A binder for this site on the UPF0033 domain-containing protein from the TACK group faced a mixed chemical problem. A serine-rich loop offered small side chains and backbone polar groups, while the adjoining helices set hydrophobic residues among charged ones.

Target sequence: MSSLKIYKELDLTSSSCAGPIGELSSVIDELRDGEAVKVILGDEATKKDITLWSKKKGLKIVQESQEGSKYVLLISK

Starting antibody Fv: VH: QVQLVQSGAEVKKPGASVKVSCKAFGYPILGSVIHWVRQAPGQGLEWVGWIYVALDFARYAQKFQGRVTMTRDTSISTAYMELSRLRSDDTAVYYCARQYKVKTDRLDSWGQGTMVTVSS VL: DIQMTQSPSSVSASVGDRVTIACQASQYVNNYLNWYQQRPGKAPQLLIYKASTLHSGVPSRFSGSGSGTDFTLTINSLQPEDFATYYCQQGKSSDATFGGGTKLEIK

Backbone model:
């Protein structure tokens, strides 16, 4: 059973509005099987946007956690 | 010069739908997030939603979920907002507005507005 | 949703006066706060972004301040063309919510 390799970590807690979707979209194009992107988000509305967009794109949220006031997602293909 | 030009005024009956267009001049729409904001007569500004044009991905205010659809046609640099099952309290001026850059939040260019009147 | 509350809802003032308009967010929005001016019968226009940065072409008599949840728009030496309604808008969350507006009427 292989574990996912973290390809890139995106701290999007300073981004606003549609910015996080754009950042994730550009990184996802580089992502390969067996890799994940770690995404750090500063609010629940942004987490909802990332979750909906990921689902539309056929991506998997393989881990979801909360570190204090921040939301952390691991997203794979 | 106005860089977002919207379609003309519409008069609708309750239960109908309206589709408002917003054509961009002087700016490629593909790199834009287009917001839709409405204003009922004598009232303040109400955010309806946005569309990330390049990704064909839209987000709507909870109040409008299930009744609004935002689309675009990049070949003619045009964004659209369609609102269905209209009722009298949807009477408003509908604005499109461009978010300056995807990573910002400010709406630096606004269309002239489209009056939508819903009356029985 | 982040709710935005503006006060006052209206204000009357004379040319040359100093006017202050307040905006309060229901949640922390850092400096992601924009101000718009809407003249009667016209579309809104961006005035200030990032709480305190003047948009290109905006006169220096306009200023913005605040961070977090409490924000202020100030107009020094009010001019006749400043007769308009002013809106704040938070851009922290993807739901770009607006304040209720402050109508500035010139005596």
């Amino acid at each position: 059973m292989s574990s996912l390799k973290i390809y890139k970590e995106l701290d999007l807690t300073s981004s606003s509005c549609a910015g996080p979707i754009g950042e994730l979209s550009s990184v996802i194009d580089e992502l390969r099987d067996g890799e994940a992107v770690k995404v750090i988000l500063g609010d629940e509305a942004t987490k909802k946007d990332i979750t909906l967009w990921s689902k539309k794109k056929g991506l998997k949220i393989v881990q979801e956690s909360q570190e204090g006031s921040k939301y952390v997602l691991l997203i794979s293909k | 010069q106005v860089q977002l030009v919207q379609s003309g005024a519409e008069v609708k009956k309750p239960g109908a739908s309206v589709k408002v267009s917003c054509k961009a001049f002087g700016y490629p729409i593909l790199g834009s997030v287009i917001h839709w904001v409405r204003q009922a007569p004598g009232q303040g500004l109400e955010w309806v939603g946005w569309i990330y044009v390049a990704l064909d991905f839209a987000r709507y205010a909870q109040k409008f979920q299930g009744r609004v659809t935002m689309t675009r046609d990049t070949s003619i640099s045009t964004a659209y907002m369609e609102l269905s099952r209209l009722r009298s309290d949807d009477t408003a001026v509908y604005y499109c507005a461009r978010q300056y850059k995807v990573k910002t939040d400010r709406l630096d260019s606004w269309g002239q507005g489209t009056m939508v009147t819903v009356s029985s | 949703d982040i709710q935005m509350t503006q006060s006052p809802s209206s204000v009357s003032a004379s040319v040359g006066d100093r006017v202050t308009i307040a905006c309060q967010a229901s949640q922390y929005v850092n400096n992601y706060l924009n101000w718009y001016q809407q003249r009667p019968g016209k579309a809104p226009q961006l005035l200030i972004y990032k709480a305190s940065t003047l948009h290109s072409g905006v006169p220096s008599r306009f200023s913005g301040s605040g961070s977090g949840t409490d924000f202020t728009l100030t107009i020094n030496s009010l001019q006749p063309e400043d007769f308009a309604t002013y809106y704040c808008q938070q851009g922290k969350s993807s739901d770009a919510t607006f304040g209720g507006g402050t109508k500035l009427e010139i005596k």

Every structure and outcome described here was computed rather than measured. Binder residues carry the prefix H: (heavy) or L: (light) and are numbered sequentially along each chain; target residues have no prefix. The starting Fv served as the first lead.

## Variant 1

H:W50A with L:S94A was predicted to be strongly deleterious. In the starting design, H:Trp50 lay against Ala18, while L:Ser94 touched Cys17 and hydrogen-bonded to Asp49. The variant could not be placed reliably on the target, and this pair alone did not show which change mattered.

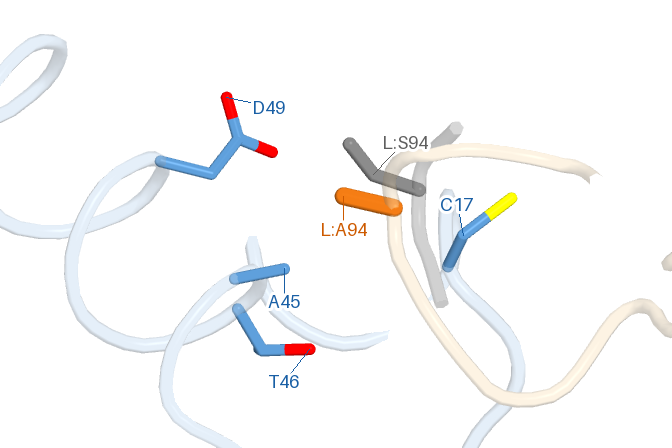
L:S94A near Cys17, Ala45, Thr46 and Asp49, with the old side chain gray, the new one orange and target residues blue. Dashes in these pictures mark polar contacts in a single prediction; the discussion ignores those that don't recur across predictions.

## Variant 2

Combining H:Y52W and L:G91E gave a far poorer predicted binder. H:Tyr52 had covered Ala18, Ile21 and Gly22, and L:Gly91 had grazed Ser16 and Cys17. No dependable complex emerged. Both replacements added bulk, so crowding at either site was plausible.

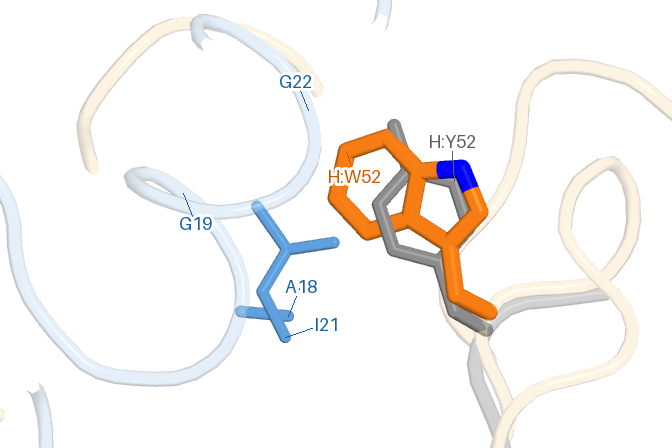
H:Y52W beside Ala18, Gly19, Ile21 and Gly22.

## Variant 3

Together, H:L55D, H:T104I and L:Y32K were predicted to be neutral and were not retained. H:Asp55 replaced leucine's packing against Ser25 with hydrogen bonds to Ser25 and Trp53, contact with Trp53 and a salt bridge to Lys57. L:Lys32 kept the bond to the Ser14 backbone but lost tyrosine's contact with Ser16, and H:Ile104 gave up a light touch on the loop. Gains and losses may have cancelled.

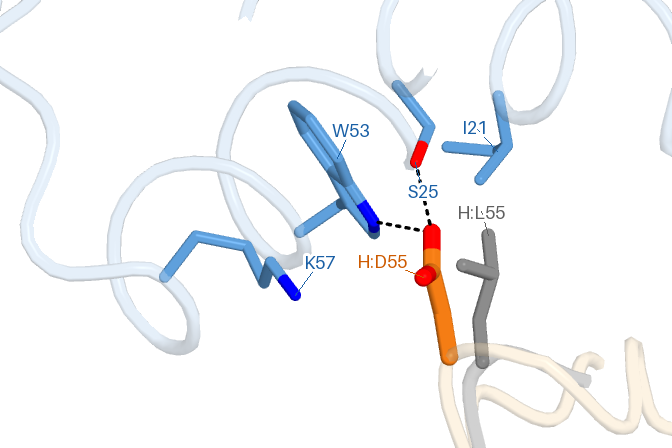
H:L55D among Ile21, Ser25, Trp53 and Lys57.

## Variant 4

H:Y52E plus L:S93N was computed to be highly unfavorable. Glutamate put a charge where an aromatic ring had covered Ala18 and Ile21, probably a poor match for nonpolar surface. L:Ser93 had only skimmed Cys17, Asp43 and Ala45, but without a credible model its replacement could not be cleared of blame.

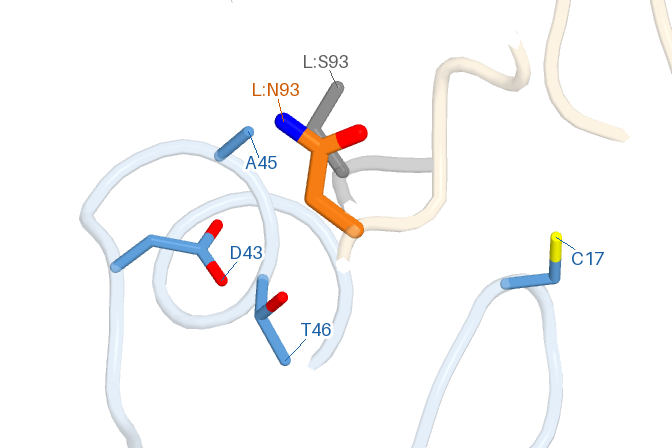
L:S93N near Cys17, Asp43, Ala45 and Thr46.

## Variant 5

H:Q99M, H:D105A and L:Y32W were jointly predicted to boost binding, and this variant became the current lead. H:Met99 met Cys17 as glutamine had, H:Ala105 stayed at the fringe of Ser16 and Cys17, and L:Trp32 preserved the Ser14 backbone bond and Ser16 packing. Contact with Ile21 passed from H:Tyr52 to H:Leu55. Such similar contacts did not explain the gain, although lower polarity around Cys17 may have helped.

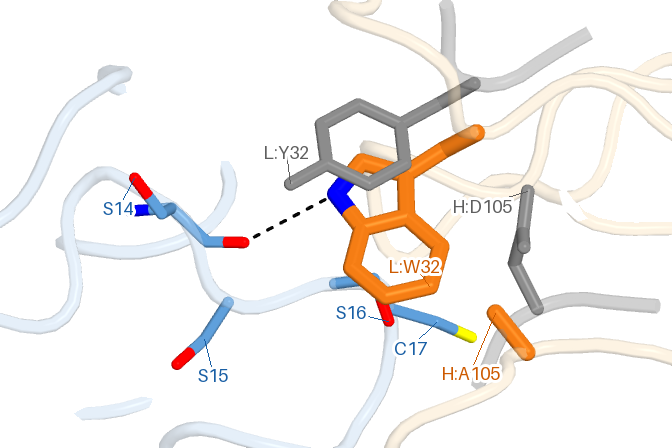
L:Y32W and H:D105A alongside Ser14, Ser15, Ser16 and Cys17.

## Variant 6

H:Y52L with L:S93T was predicted to diminish binding sharply. Leucine reached Ile21 but abandoned Ala18 and Gly22, small residues that a flat ring may cover better than a branched chain. L:Thr93 gained contact with Ala45, while L:Gly91 and L:Lys92 lost their backbone bonds to Cys17 and the latter its salt bridge to Asp43. The damage could have arisen in either chain.

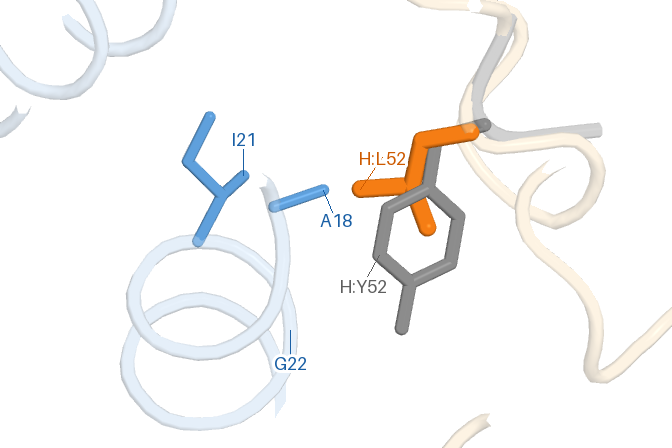
H:Y52L beside Ala18, Ile21 and Gly22.

## Variant 7

The pair H:W50R and H:L55W was predicted to be severely damaging. Arginine brought charge to the position facing the Ala18 methyl group, and tryptophan enlarged a residue already lodged against Ile21, Ser25 and Trp53. Either might explain why no convincing binding mode was found.

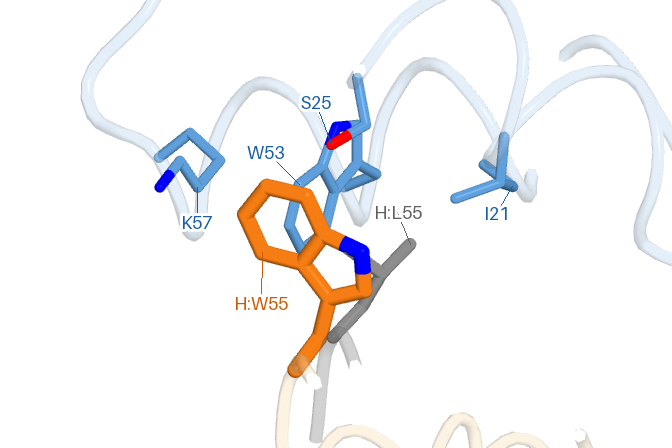
H:L55W, superimposed on the earlier design's pose, with Ile21, Ser25, Trp53 and Lys57.

## Variant 8

The reversion L:W32Y, together with L:H55Q, was predicted to be tolerated without benefit, leaving the current lead in place. Tyrosine engaged Ser14 and Ser16 as tryptophan had, and neither L:His55 nor L:Gln55 made lasting target contact. Either ring appeared adequate, which pointed to the heavy-chain changes as the likelier source of the gain in variant 5.

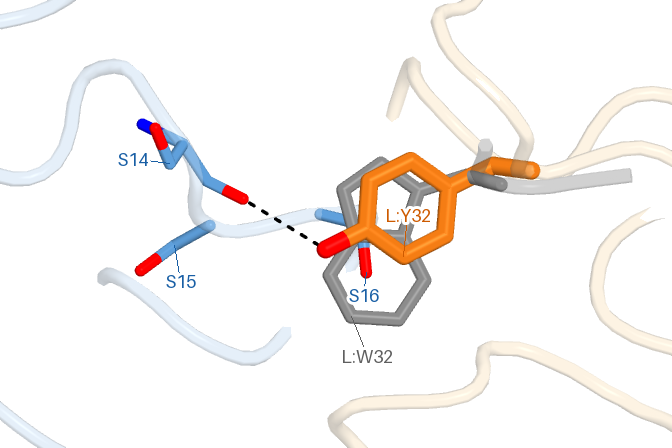
L:W32Y alongside Ser14, Ser15 and Ser16.

## Variant 9

Introducing H:K103F and L:S94M produced a much poorer predicted binder. H:Lys103 had only brushed Ser16 and Glu23, whereas L:Ser94 had hydrogen-bonded to Asp49. Methionine may have been too long for that space, but the complex was too uncertain to distinguish this from an effect of the phenylalanine.

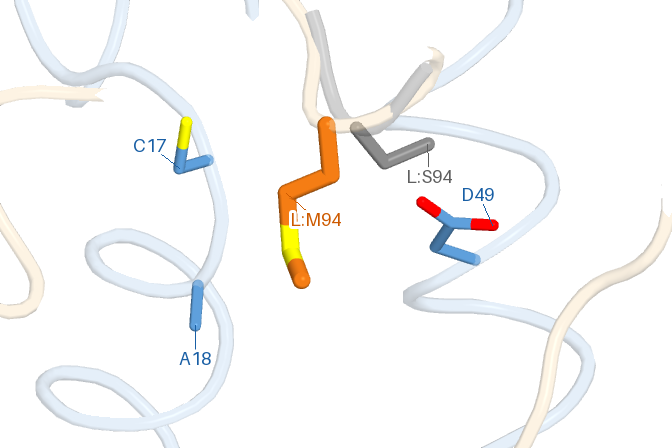
L:S94M near Cys17, Ala18 and Asp49.

## Variant 10

H:M99F, L:K92N and L:S94Y were computed to be very unfavorable in combination. L:Lys92 had bonded to the backbones of Ser15 and Cys17 and formed a salt bridge with Asp43, which neutral asparagine could not reproduce. The new rings might also have crowded Cys17 and Asp49, though no trustworthy structure was available to show it.

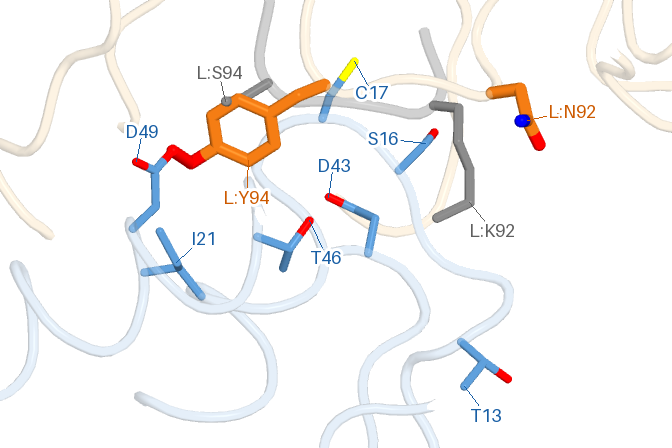
L:S94Y and L:K92N with Thr13, Ser16, Cys17, Ile21, Asp43, Thr46 and Asp49.

## Variant 11

L:G91A with L:S94A was predicted to be beneficial, and both changes entered the current lead. L:Ala91 kept the backbone bond to Cys17, while L:Ala94 exchanged the Asp49 hydrogen bond for glancing contacts with Cys17, Ala45, Thr46 and Asp49. L:Ser93 gained a backbone bond to Cys17, H:Tyr52 regained Ile21 and H:Phe57 reached Asp49. A better overall fit may have outweighed the losses, which included the salt bridge from L:Lys92 to Asp43. Acceptance of L:S94A here also made H:W50A the likelier culprit in variant 1.

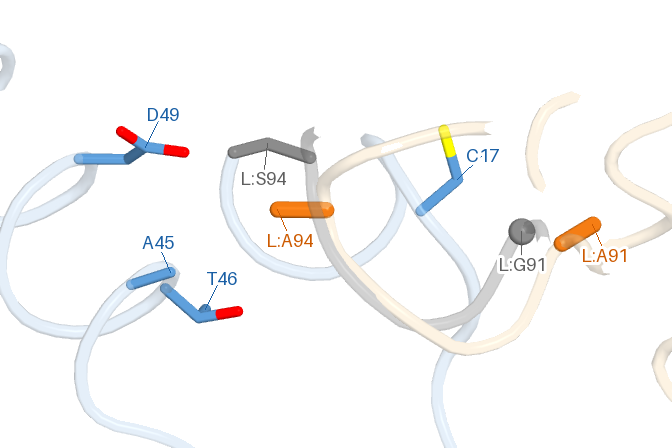
L:S94A and L:G91A near Cys17, Ala45, Thr46 and Asp49.

## Variant 12

H:D56L and H:M99G together were predicted to diminish binding greatly. Leucine lost both the salt bridge and the backbone hydrogen bond that H:Asp56 had made with Lys56. Glycine removed methionine's faint contact with Cys17 and Ala18 and may have loosened CDR-H3. Elsewhere, H:Val33 parted from Ala18, and L:Trp32 from Ser14 and Ser16.

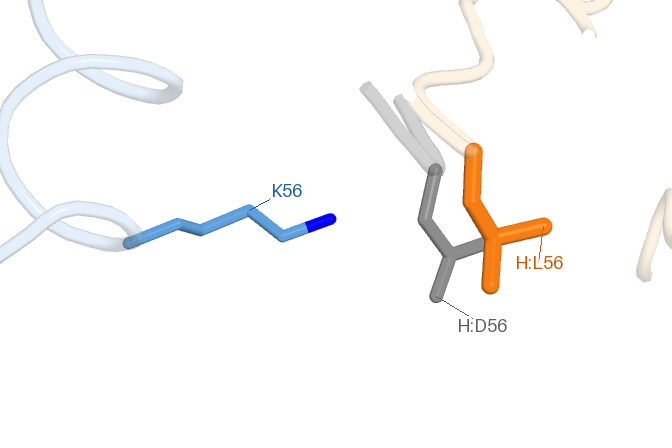
H:D56L beside Lys56.

## Variant 13

The set H:V33A, H:L55V and L:A94Y was predicted to be highly deleterious. The heavy-chain changes shortened side chains that had reached Ala18 (H:Val33) and Ile21, Ser25 and Trp53 (H:Leu55), while tyrosine again put bulk near Cys17 and Asp49. Lost packing and crowding were both possible, as the prediction settled on no reliable arrangement.

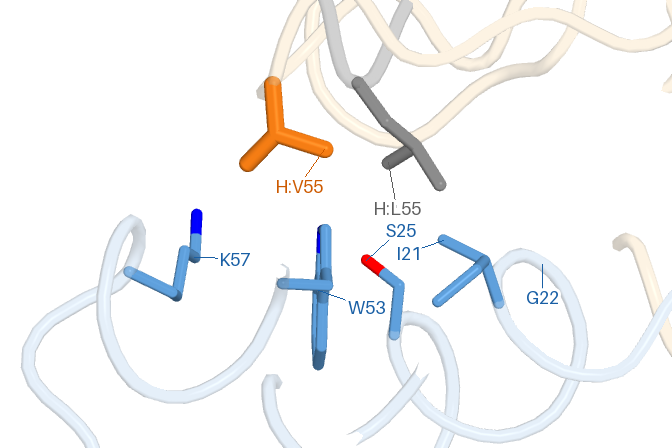
H:L55V among Ile21, Gly22, Ser25, Trp53 and Lys57.

## Variant 14

H:V102T plus L:S93Y yielded a better predicted binder, which became the current lead. Threonine, similar to valine in shape but more polar, kept the backbone bond to Ser16 and the Gly19 contact and added Ala18. L:Tyr93 rested against Asp43, giving up serine's backbone bond to Cys17, and H:Arg59 gained a hydrogen bond to the Ala45 backbone. Broader coverage may have helped, but neither change could be credited alone.

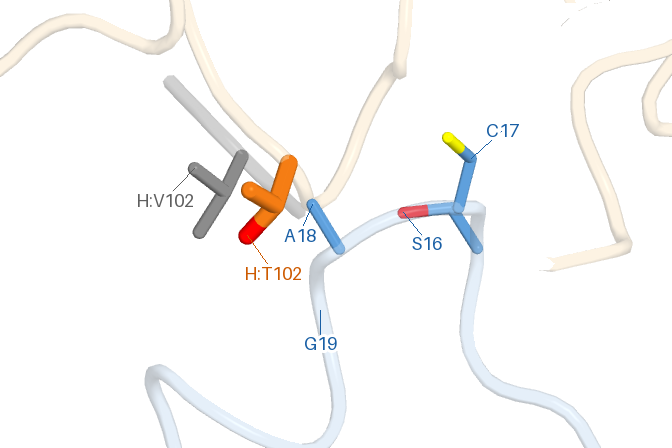
H:V102T alongside Ser16, Cys17, Ala18 and Gly19.

## Variant 15

The double reversion H:T102V and L:A91G was computed to be unfavorable. Valine held Ala18 but lost Ser16 and Gly19, and the glycine backbone bonded to Ser16 instead of Cys17. Hydrogen bonds to the backbones of Thr13, Ser14 and Ala45 also disappeared, suggesting that threonine, alanine or both helped to align the wider interface.

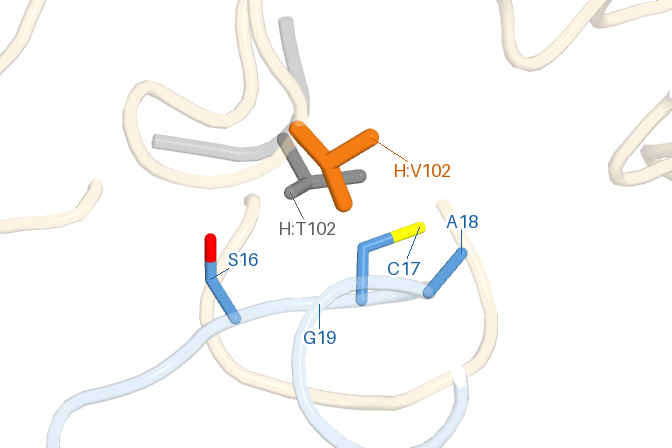
H:T102V alongside Ser16, Cys17, Ala18 and Gly19.

## Variant 16

H:D56I with H:F57N was predicted to be very damaging. Isoleucine removed the charge that had paired with Lys56, and asparagine replaced a ring spanning Ile21, Asp49, Leu52 and Trp53. No well-defined complex resulted, plausibly because CDR-H2 had lost both electrostatic and hydrophobic complementarity to the helices.

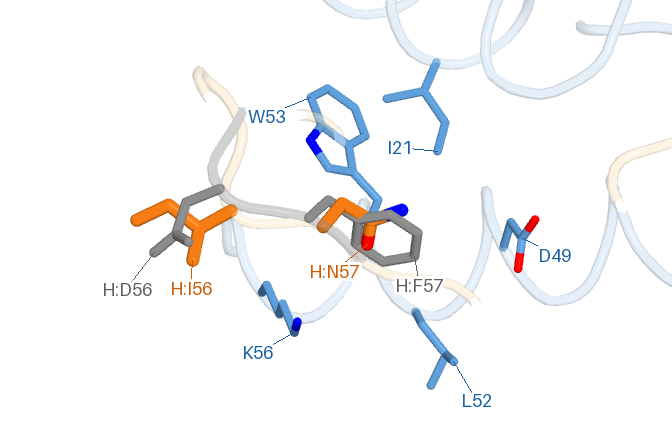
H:F57N and H:D56I with Ile21, Asp49, Leu52, Trp53 and Lys56.

## Variant 17

L:T53N and L:A96V were predicted to be neutral as a pair and were not carried forward. Neither L:Thr53 nor L:Asn53 consistently reached the target, and L:Val96 only just met Cys17. H:Met99 took over from H:Trp50 in contacting Cys17, apparently an even exchange.

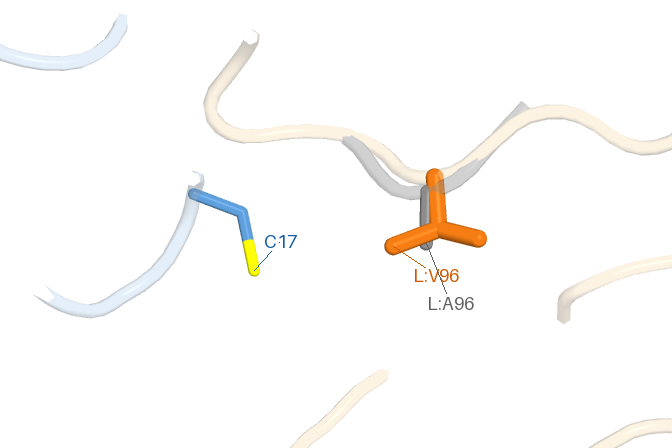
L:A96V beside Cys17.

## Final design

Variant 14 was the best design overall and a far better predicted binder than the starting Fv, with a confidently modelled interface. It carried H:Q99M, H:V102T, H:D105A, L:Y32W, L:G91A, L:S93Y and L:S94A.

Final sequence: VH: QVQLVQSGAEVKKPGASVKVSCKAFGYPILGSVIHWVRQAPGQGLEWVGWIYVALDFARYAQKFQGRVTMTRDTSISTAYMELSRLRSDDTAVYYCARMYKTKTARLDSWGQGTMVTVSS VL: DIQMTQSPSSVSASVGDRVTIACQASQYVNNWLNWYQQRPGKAPQLLIYKASTLHSGVPSRFSGSGSGTDFTLTINSLQPEDFATYYCQQAKYADATFGGGTKLEIK

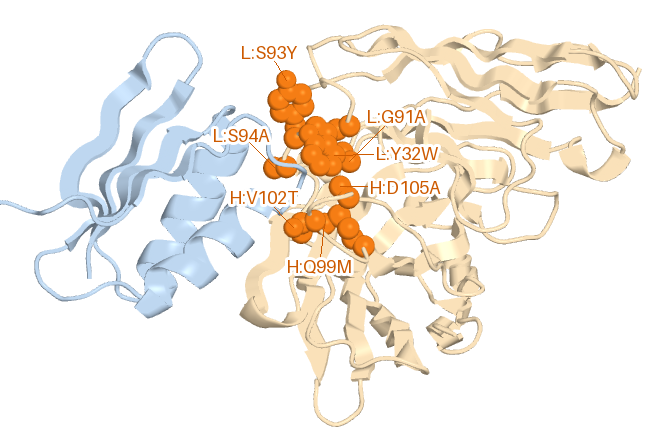
The whole final complex, with the target pale blue, the binder pale orange and side chains that differ from the start as orange spheres.

## What the predictions favored

Because changes always came in groups, preferences at single positions remained inferences. Over Ala18 and the helices, the predictions favored an aromatic core of H:Trp50, H:Tyr52 and H:Phe57, supported by H:Val33. Complementary charges bordered it, with H:Asp56 facing Lys56 and the unvaried H:Arg59 facing Asp49. Nearby, H:Leu55 appeared replaceable by a hydrogen-bonding aspartate.

The serine-rich loop was held largely through backbone hydrogen bonds, involving H:Thr102, L:Ala91, L:Lys92 and L:Trp32, for which tyrosine also served. The less polar H:Met99 and H:Ala105 were favored together near Cys17. In CDR-L3, there was room for the L:Tyr93 ring against Asp43, but its neighbor fared best as the small L:Ala94.

The predictions argued against methionine or tyrosine in place of L:Ala94, replacing any of the three core aromatics, and removing the charge of H:Asp56, since every variant containing such a change was a far poorer predicted binder.